Side-chain edits at the interface between a minibinder and a DUF882 protein

The target was a DUF882 domain-containing protein from Alphaproteobacteria, possibly a single domain of a longer chain. Its binding site consisted largely of loops and helices bearing aromatic and aliphatic side chains.

Target sequence: MRGSRDQCKHATRRQIIAGATGWSAATAVGAWPRCSDASFWRIKERKVALHNLWTEEYLELIYWRDGVYLAEPLTQFDYLLRDWRSHQIGKMFRGVFDQLFWLNQTLGGETTFGVISGFRSVETNKMLKKTSEGVATNSLHTYGMAIDVRVQGVASTHVWRQAIELGMGGVGLYRSSDFVHLDVGPVRSWDG

Starting 63-residue minibinder: MKELERKTLGDLEGTYEEDEDTGELQAEFKLKGDDFEFTMPVKDEAEFLSFLEHMHRLLAERQ

In silico complex, binder last:
């Protein structure tokens, strides 16, 4: 139900901010029983689950704890997100993972992101540009600033709208190829 | 492309341009001493300047 996801997303974001300032929206609302659970209010870890749809590799890792990004998990994510055509491994911007973490929260918190494309070598990007599959706007993939994903069981239009509401970067919908482009560039959206 | 404005923040150069055939506006971002180059559409000058600031902050975080 779209309404329930929107309400949960807004409450979660507000509750996190209020917790940092010593005031909680969940305490005021009372309509979110798990919000009064002390463990819920003390979310001190960020976890993302990725499934590379080309290599079938899977990682579910905590990459941020108590304000600190964790180098080993991020290195493992960089490997999973490598350009599998060229075998080149790029360093992904940590903001890509933060956007996925918060997007996961808006989608119910149990999401595995199916990865269509992460880091792209310049050579691979040039090849893909010639086949015209959404590549003209995706040069940020060559700098580790973008990721193309889909979520099993969730319409890509819904993922796209949720990502737009987060306002954490560029968000593109590609209906024919069934994926959403997310990047850490300026906040903008498009329907490809 | 017709250049409407060029602005530099540190090593980042932004160029605000207009496609003379369509009237469409874009921003081009280049980083001095780096292979970074990125082009994207913009609605107006205010958005160009906002995006320039965003890219400046982002690239400062690039290690």
């Amino acid at each position: 139900m779209r309404g329930s996801r929107d309400q949960c997303k807004h409450a979660t974001r507000r509750q996190i901010i209020a917790g940092a300032t010593g005031w909680s929206a969940a305490t005021a609302v009372g309509a979110w029983p798990r919000c009064s659970d002390a463990s819920f209010w003390r979310i001190k870890e960020r976890k993302v689950a990725l499934h590379n749809l080309w290599t079938e590799e899977y990682l579910e890792l905590i990459y941020w704890r108590d304000g600190v990004y964790l180098a080993e998990p991020l290195t493992q994510f960089d490997y999973l997100l490598r350009d599998w055509r060229s075998h080149q491994i790029g360093k992904m911007f940590r903001g890509v993972f933060d956007q996925l973490f918060w997007l996961n929260q808006t989608l119910g918190g149990e999401t595995t992101f199916g990865v269509i494309s992460g880091f792209r070598s310049v050579e691979t990007n040039k090849m893909l540009k010639k086949t015209s599959e959404g590549v003209a706007t995706n040069s940020l993939h060559t700098y580790g600033m973008a990721i193309d994903v889909r979520v099993q069981g969730v319409a890509s239009t819904h993922v796209w709208r949720q990502a737009i509401e987060l306002g954490m970067g560029g968000v593109g919908l590609y209906r024919s190829s069934d994926f959403v482009h997310l990047d850490v560039g300026p906040v903008r959206s498009w329907d490809g | 492309m017709k250049e409407l404005e060029r602005k530099t923040l540190g090593d980042l150069e932004g160029t605000y341009e207009e496609d003379e055939d369509t009237g469409e506006l874009q921003a081009e971002f280049k980083l001095k001493g780096d292979d970074f180059e990125f082009t994207m559409p913009v609605k107006d000058e205010a958005e160009f300047l906002s995006f320039l600031e965003h890219m400046h902050r982002l690239l400062a975080e690039r290690q």

Initially, the binder's helix lay against target F93, M145 and the V184–P186 loop, while a binder loop and strand spanning D35 to M40 met target L140, Y143, M145, P186 and R188. All structures and binding outcomes described here were computed, not measured. Each variant was made from the incumbent, the best design up to that point, and compared with it.

1. E61L replaced a glutamate in the binder's helix that had no lasting target contact. The variant was predicted to engage the target far less tightly than the starting design, which remained the incumbent. L61 only grazed target F93, and binder D35 lost its backbone hydrogen bond to target Y143. The local contacts did not explain so large a loss.

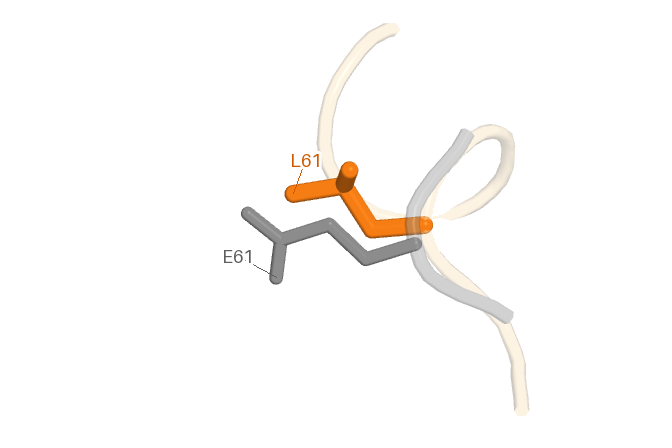
E61L, with the old side chain gray and the new one orange; target residues, blue in other close-ups, are too distant to appear. The close-ups each come from a single predicted structure, whose polar contacts are dashed; the description keeps to bonds found in a majority of the models.

2. M55R altered a helix residue that rested on target P186. The edit greatly weakened modelled binding and was discarded. The variant could not be placed reliably on the target, so its contacts were unknown, but a charged group was plausibly ill suited to covering the nonpolar proline ring.

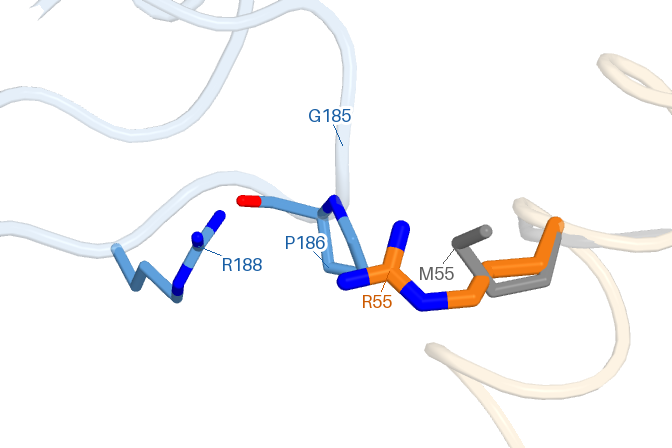
M55R overlaid on the earlier design's pose, with target G185, P186 and R188.

3. L59F/E61L/R62N changed the end of the helix, where L59 had brushed target M145, E61 had no stable partner and R62 had leaned on target F93. Carrying these edits, the binder was expected to attach more firmly, and it became the incumbent. F59 packed against target F93 and M145, while N62 kept the F93 contact and hydrogen-bonded to the backbone of target R94. L61 made no persistent contact, and binder M55 gained target G185. Added packing and hydrogen bonding may both have helped, but no single edit could be credited.

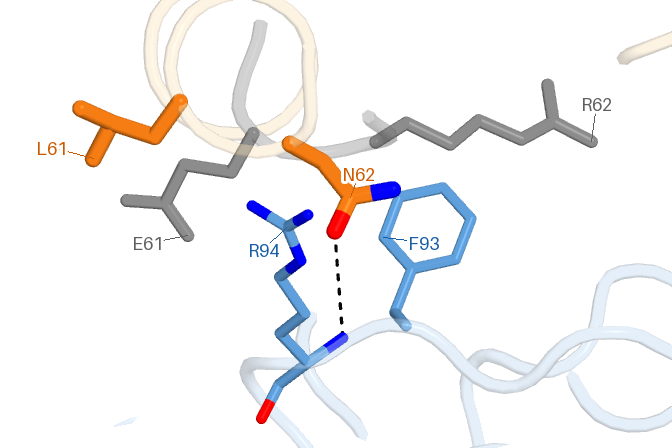
R62N and E61L beside target F93 and R94, with the old binder overlaid on the new pose.

4. L58V shortened a helix side chain seated against target F93 and V184. The binder bearing it was predicted to engage more tightly, and the edit was kept. V58 retained both partners. Binder F38 gained target P186, binder H54 exchanged packing on target G185 for V187, and the L61 backbone hydrogen-bonded to target R94. The smaller hydrophobic residue may have let its neighbours settle more favorably.

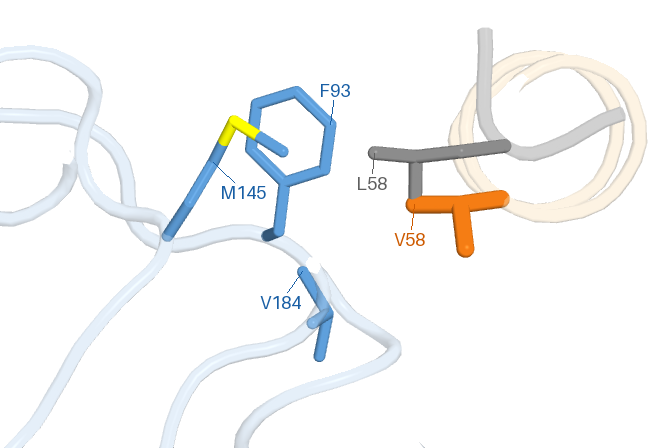
L58V with target F93, M145 and V184.

5. F59L removed a ring that lay against target F93, restoring the original leucine. This weakened predicted binding, so F59 stayed. L59 still touched F93, while binder H54 slipped from target V187 back to G185. The broader aromatic face probably suited the target phenylalanine better.

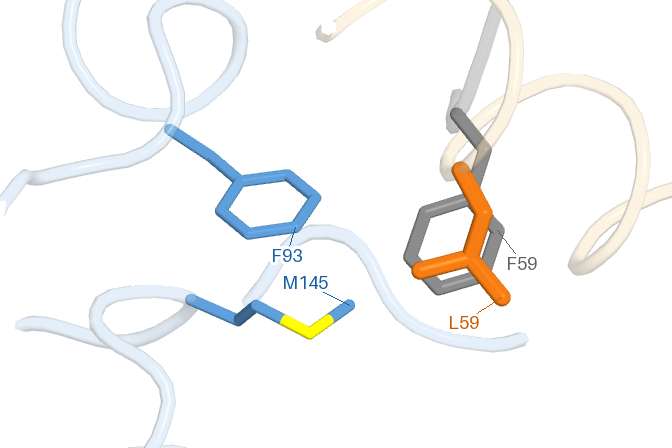
F59L with target F93 and M145.

6. D35Y/F36E/E37R rewrote the junction of loop and strand. Binder D35 and E37 had made backbone hydrogen bonds to target Y143, and F36 had nestled among target L140, Y143 and M145. With these edits, the binder was expected to attach far less firmly, and the incumbent stood. The pose shifted: Y35 had no stable contact, R37 scarcely reached Y143, and E36 met target V122 while bonding to Y143 through its backbone. A charge in place of a hydrophobic anchor was a plausible cause, though the edits were not separated.

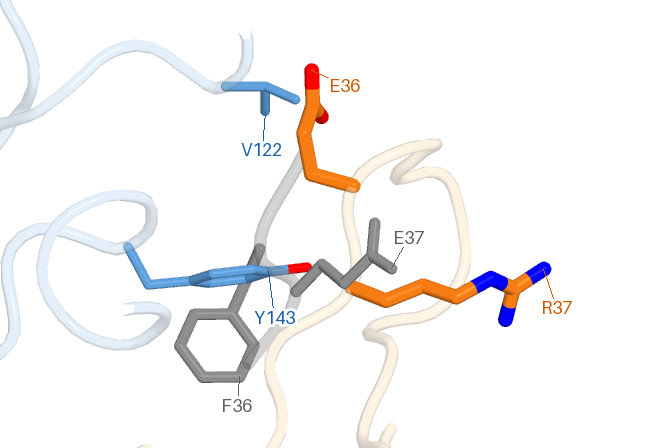
F36E and E37R near target V122 and Y143, with the old binder overlaid on the new pose.

7. F38H changed a strand residue that bridged target L140 and P186. The variant was predicted to engage much less tightly and was set aside. H38 kept L140 and hydrogen-bonded to the backbone of target N138, but no longer reached P186, and binder L61 lost its bond to target R94. The new polar contact apparently could not repay the lost hydrophobic packing.

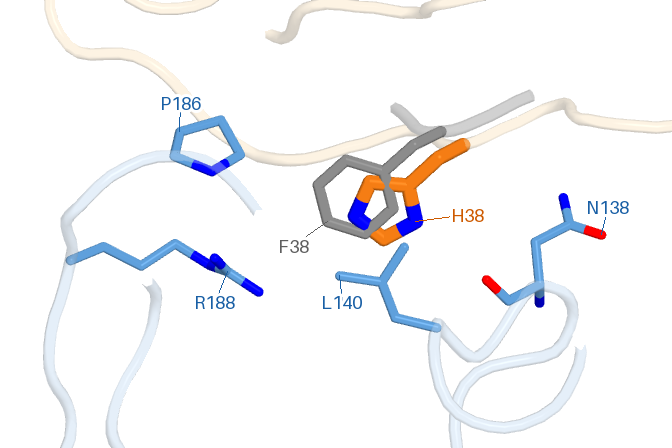
F38H with target N138, L140, P186 and R188.

8. F38I/H54N/N62K altered the same bridging residue and two helix positions. H54 had hydrogen-bonded to the backbone of target V184 and G185 while touching P186 and V187, and N62 had engaged target F93 and R94. The combination sharply weakened modelled binding and was dropped. I38 touched only L140, N54 packed against P186 and bonded to the V187 backbone, and K62 merely grazed R94. Losing the original hydrogen bonds and the aromatic bridge probably mattered, in unknown proportions.

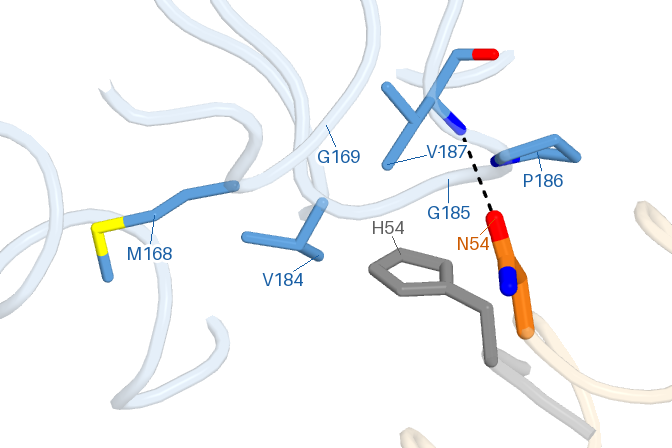
H54N with target M168, G169, V184, G185, P186 and V187.

9. F36Y added a hydroxyl to the loop ring lodged among target L140, Y143 and M145. Carrying it, the binder was expected to attach far less firmly, and F36 was retained. Y36 contacted only Y143, binder D35 lost its hydrogen bond, and binder F38 moved from target P186 to Y143. The hydroxyl may have been too polar or too bulky for this recess.

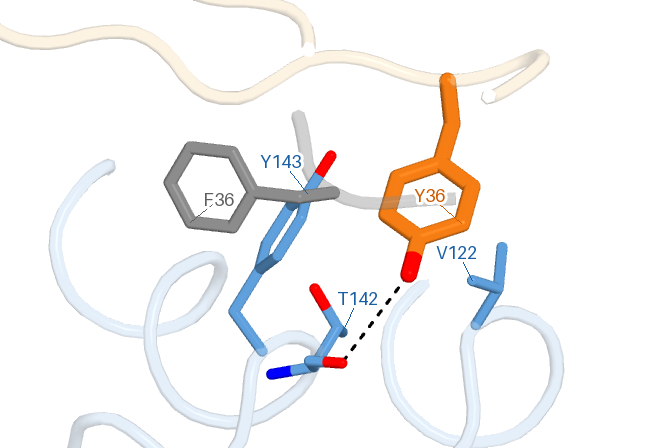
F36Y near target V122, T142 and Y143, with the old binder overlaid on the new pose.

10. F36Q put a flexible amide in place of the same ring, which contacted target L140, Y143 and M145. The variant was predicted to engage much less tightly and was not kept. The binder shifted, Q36 moved to target V122, and both backbone hydrogen bonds to Y143 disappeared, although binder D34 formed a new bond there. A polar side chain seemed unable to hold the loop on the hydrophobic patch.

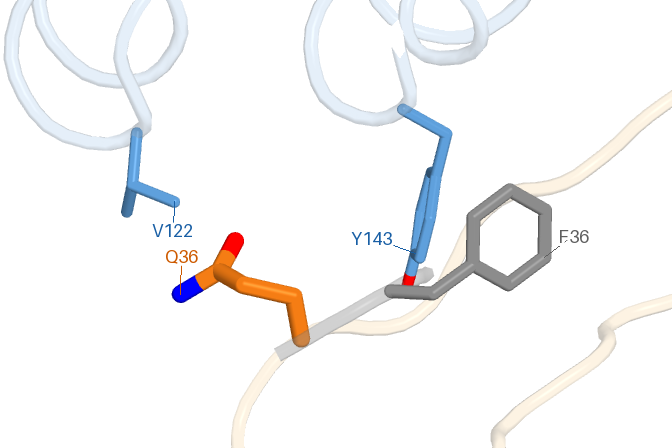
F36Q near target V122 and Y143, with the old binder overlaid on the new pose.

11. T15I changed a residue in the binder's second strand that had no regular contact with the target. It left predicted binding about unchanged and was not carried forward. I15 likewise found no partner, which probably explained the neutral result.

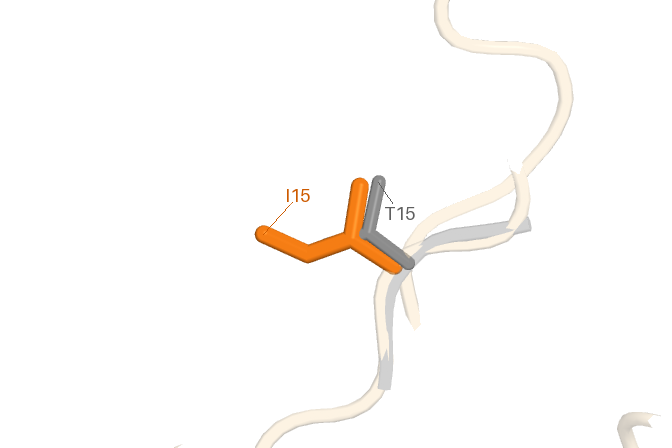
T15I, with no target residue near enough to be drawn.

12. M40V shortened a strand residue resting on target P186. With this edit, the binder was expected to attach more firmly, and it became the incumbent. V40 kept the proline contact, and nearby binder F38 gained target R188. Valine, being compact and β-branched, may have steadied the strand or made room for its neighbour.

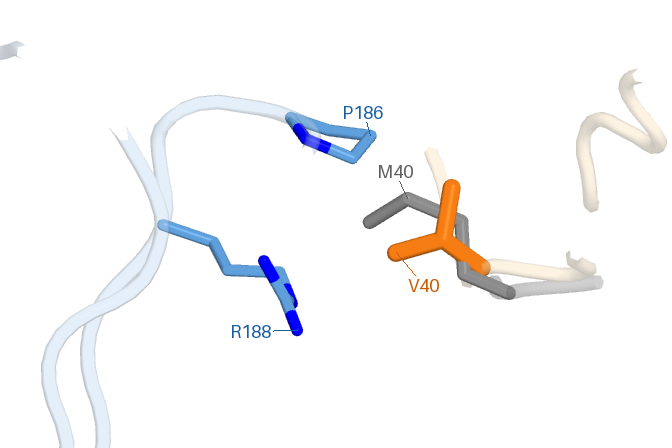
M40V with target P186 and R188.

13. F36I substituted a branched aliphatic side chain for the ring contacting target L140, Y143 and M145. The variant was predicted to engage about as tightly as the incumbent, which was retained. I36 packed against target F93 and Y143, and binder F59 picked up M145, although binder D35 lost its hydrogen bond and F38 its contact with target R188. Hydrophobicity thus appeared to matter more here than aromaticity.

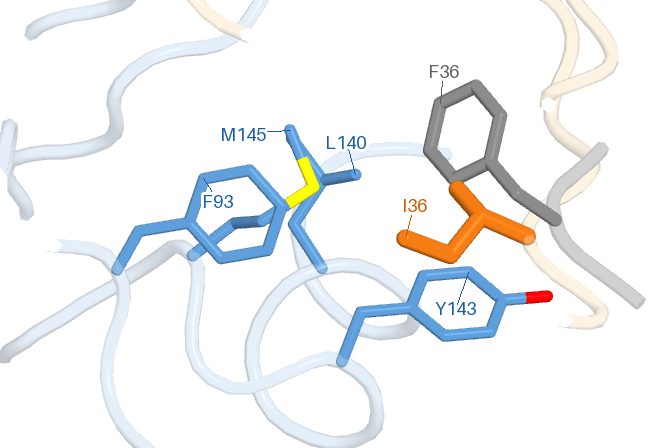
F36I with target F93, L140, Y143 and M145.

14. L61E restored glutamate where leucine now touched target Y69 and made a backbone hydrogen bond to target R94. Modelled binding was essentially unchanged, and L61 stayed. E61 only brushed target T21 and R94, suggesting that the leucine's contacts contributed little in this design.

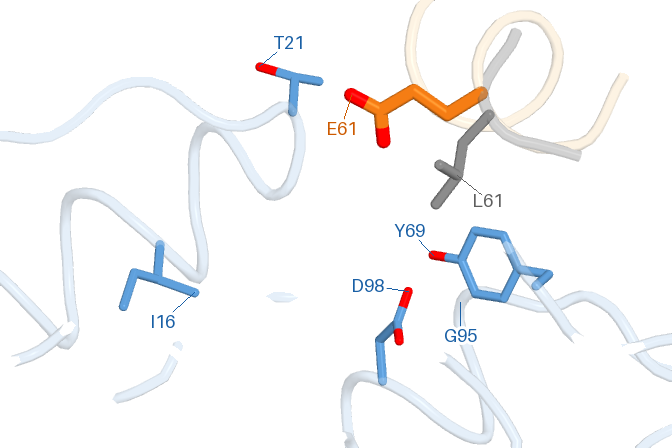
L61E with target I16, T21, Y69, G95 and D98.

15. F36N introduced a short amide where the ring had met target L140, Y143 and M145. Carrying it, the binder was expected to attach far less firmly, and the edit was rejected. In a shifted pose, N36 touched target V122 and T142 and hydrogen-bonded to the latter, while both backbone bonds to Y143 were lost. As with glutamine, removing the nonpolar anchor probably displaced the loop.

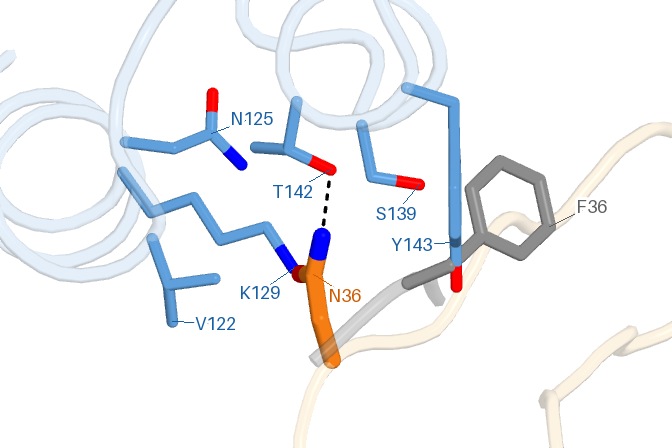
F36N near target V122, N125, K129, S139, T142 and Y143, with the old binder overlaid on the new pose.

The best design was variant 12, which carried M40V/L58V/L59F/E61L/R62N. Its interface was modelled with confidence, and it was predicted to bind far better than the starting design.

Final sequence: MKELERKTLGDLEGTYEEDEDTGELQAEFKLKGDDFEFTVPVKDEAEFLSFLEHMHRVFALNQ

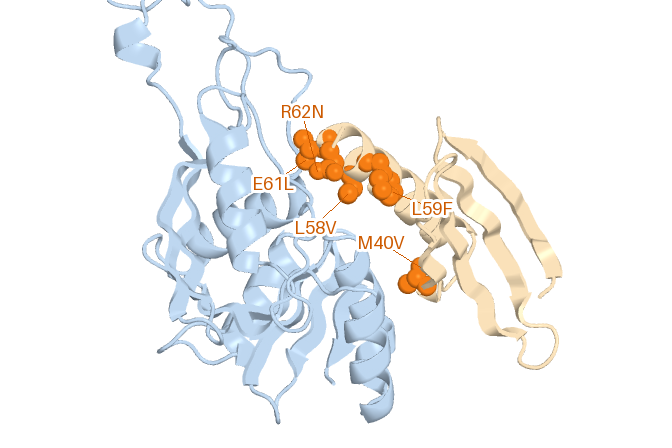
The final complex, with the target pale blue, the binder pale orange and side chains that differ from the start as orange spheres.

Overall, the predictions favored hydrophobic packing supported by hydrogen bonds involving the backbone. Near target Y143, they favored phenylalanine or isoleucine at binder position 36, with the adjoining backbone bonding to the tyrosine. Around target P186, the best design placed phenylalanine at 38, a compact valine at 40 and methionine at 55. Binder F51 also packed there and H54 bonded to the target backbone, though neither was tested alone. Against target F93, the predictions preferred valine at 58 and phenylalanine at 59 to leucine, accompanied by N62, whose contribution was never isolated. Positions 15 and 61 tolerated the substitutions made in the improved designs, although E61L alone had been costly at the start. The predictions disfavored polar side chains at 36, even tyrosine, along with histidine at 38 and arginine at 55, and new hydrogen bonds did not make up for a lost hydrophobic anchor.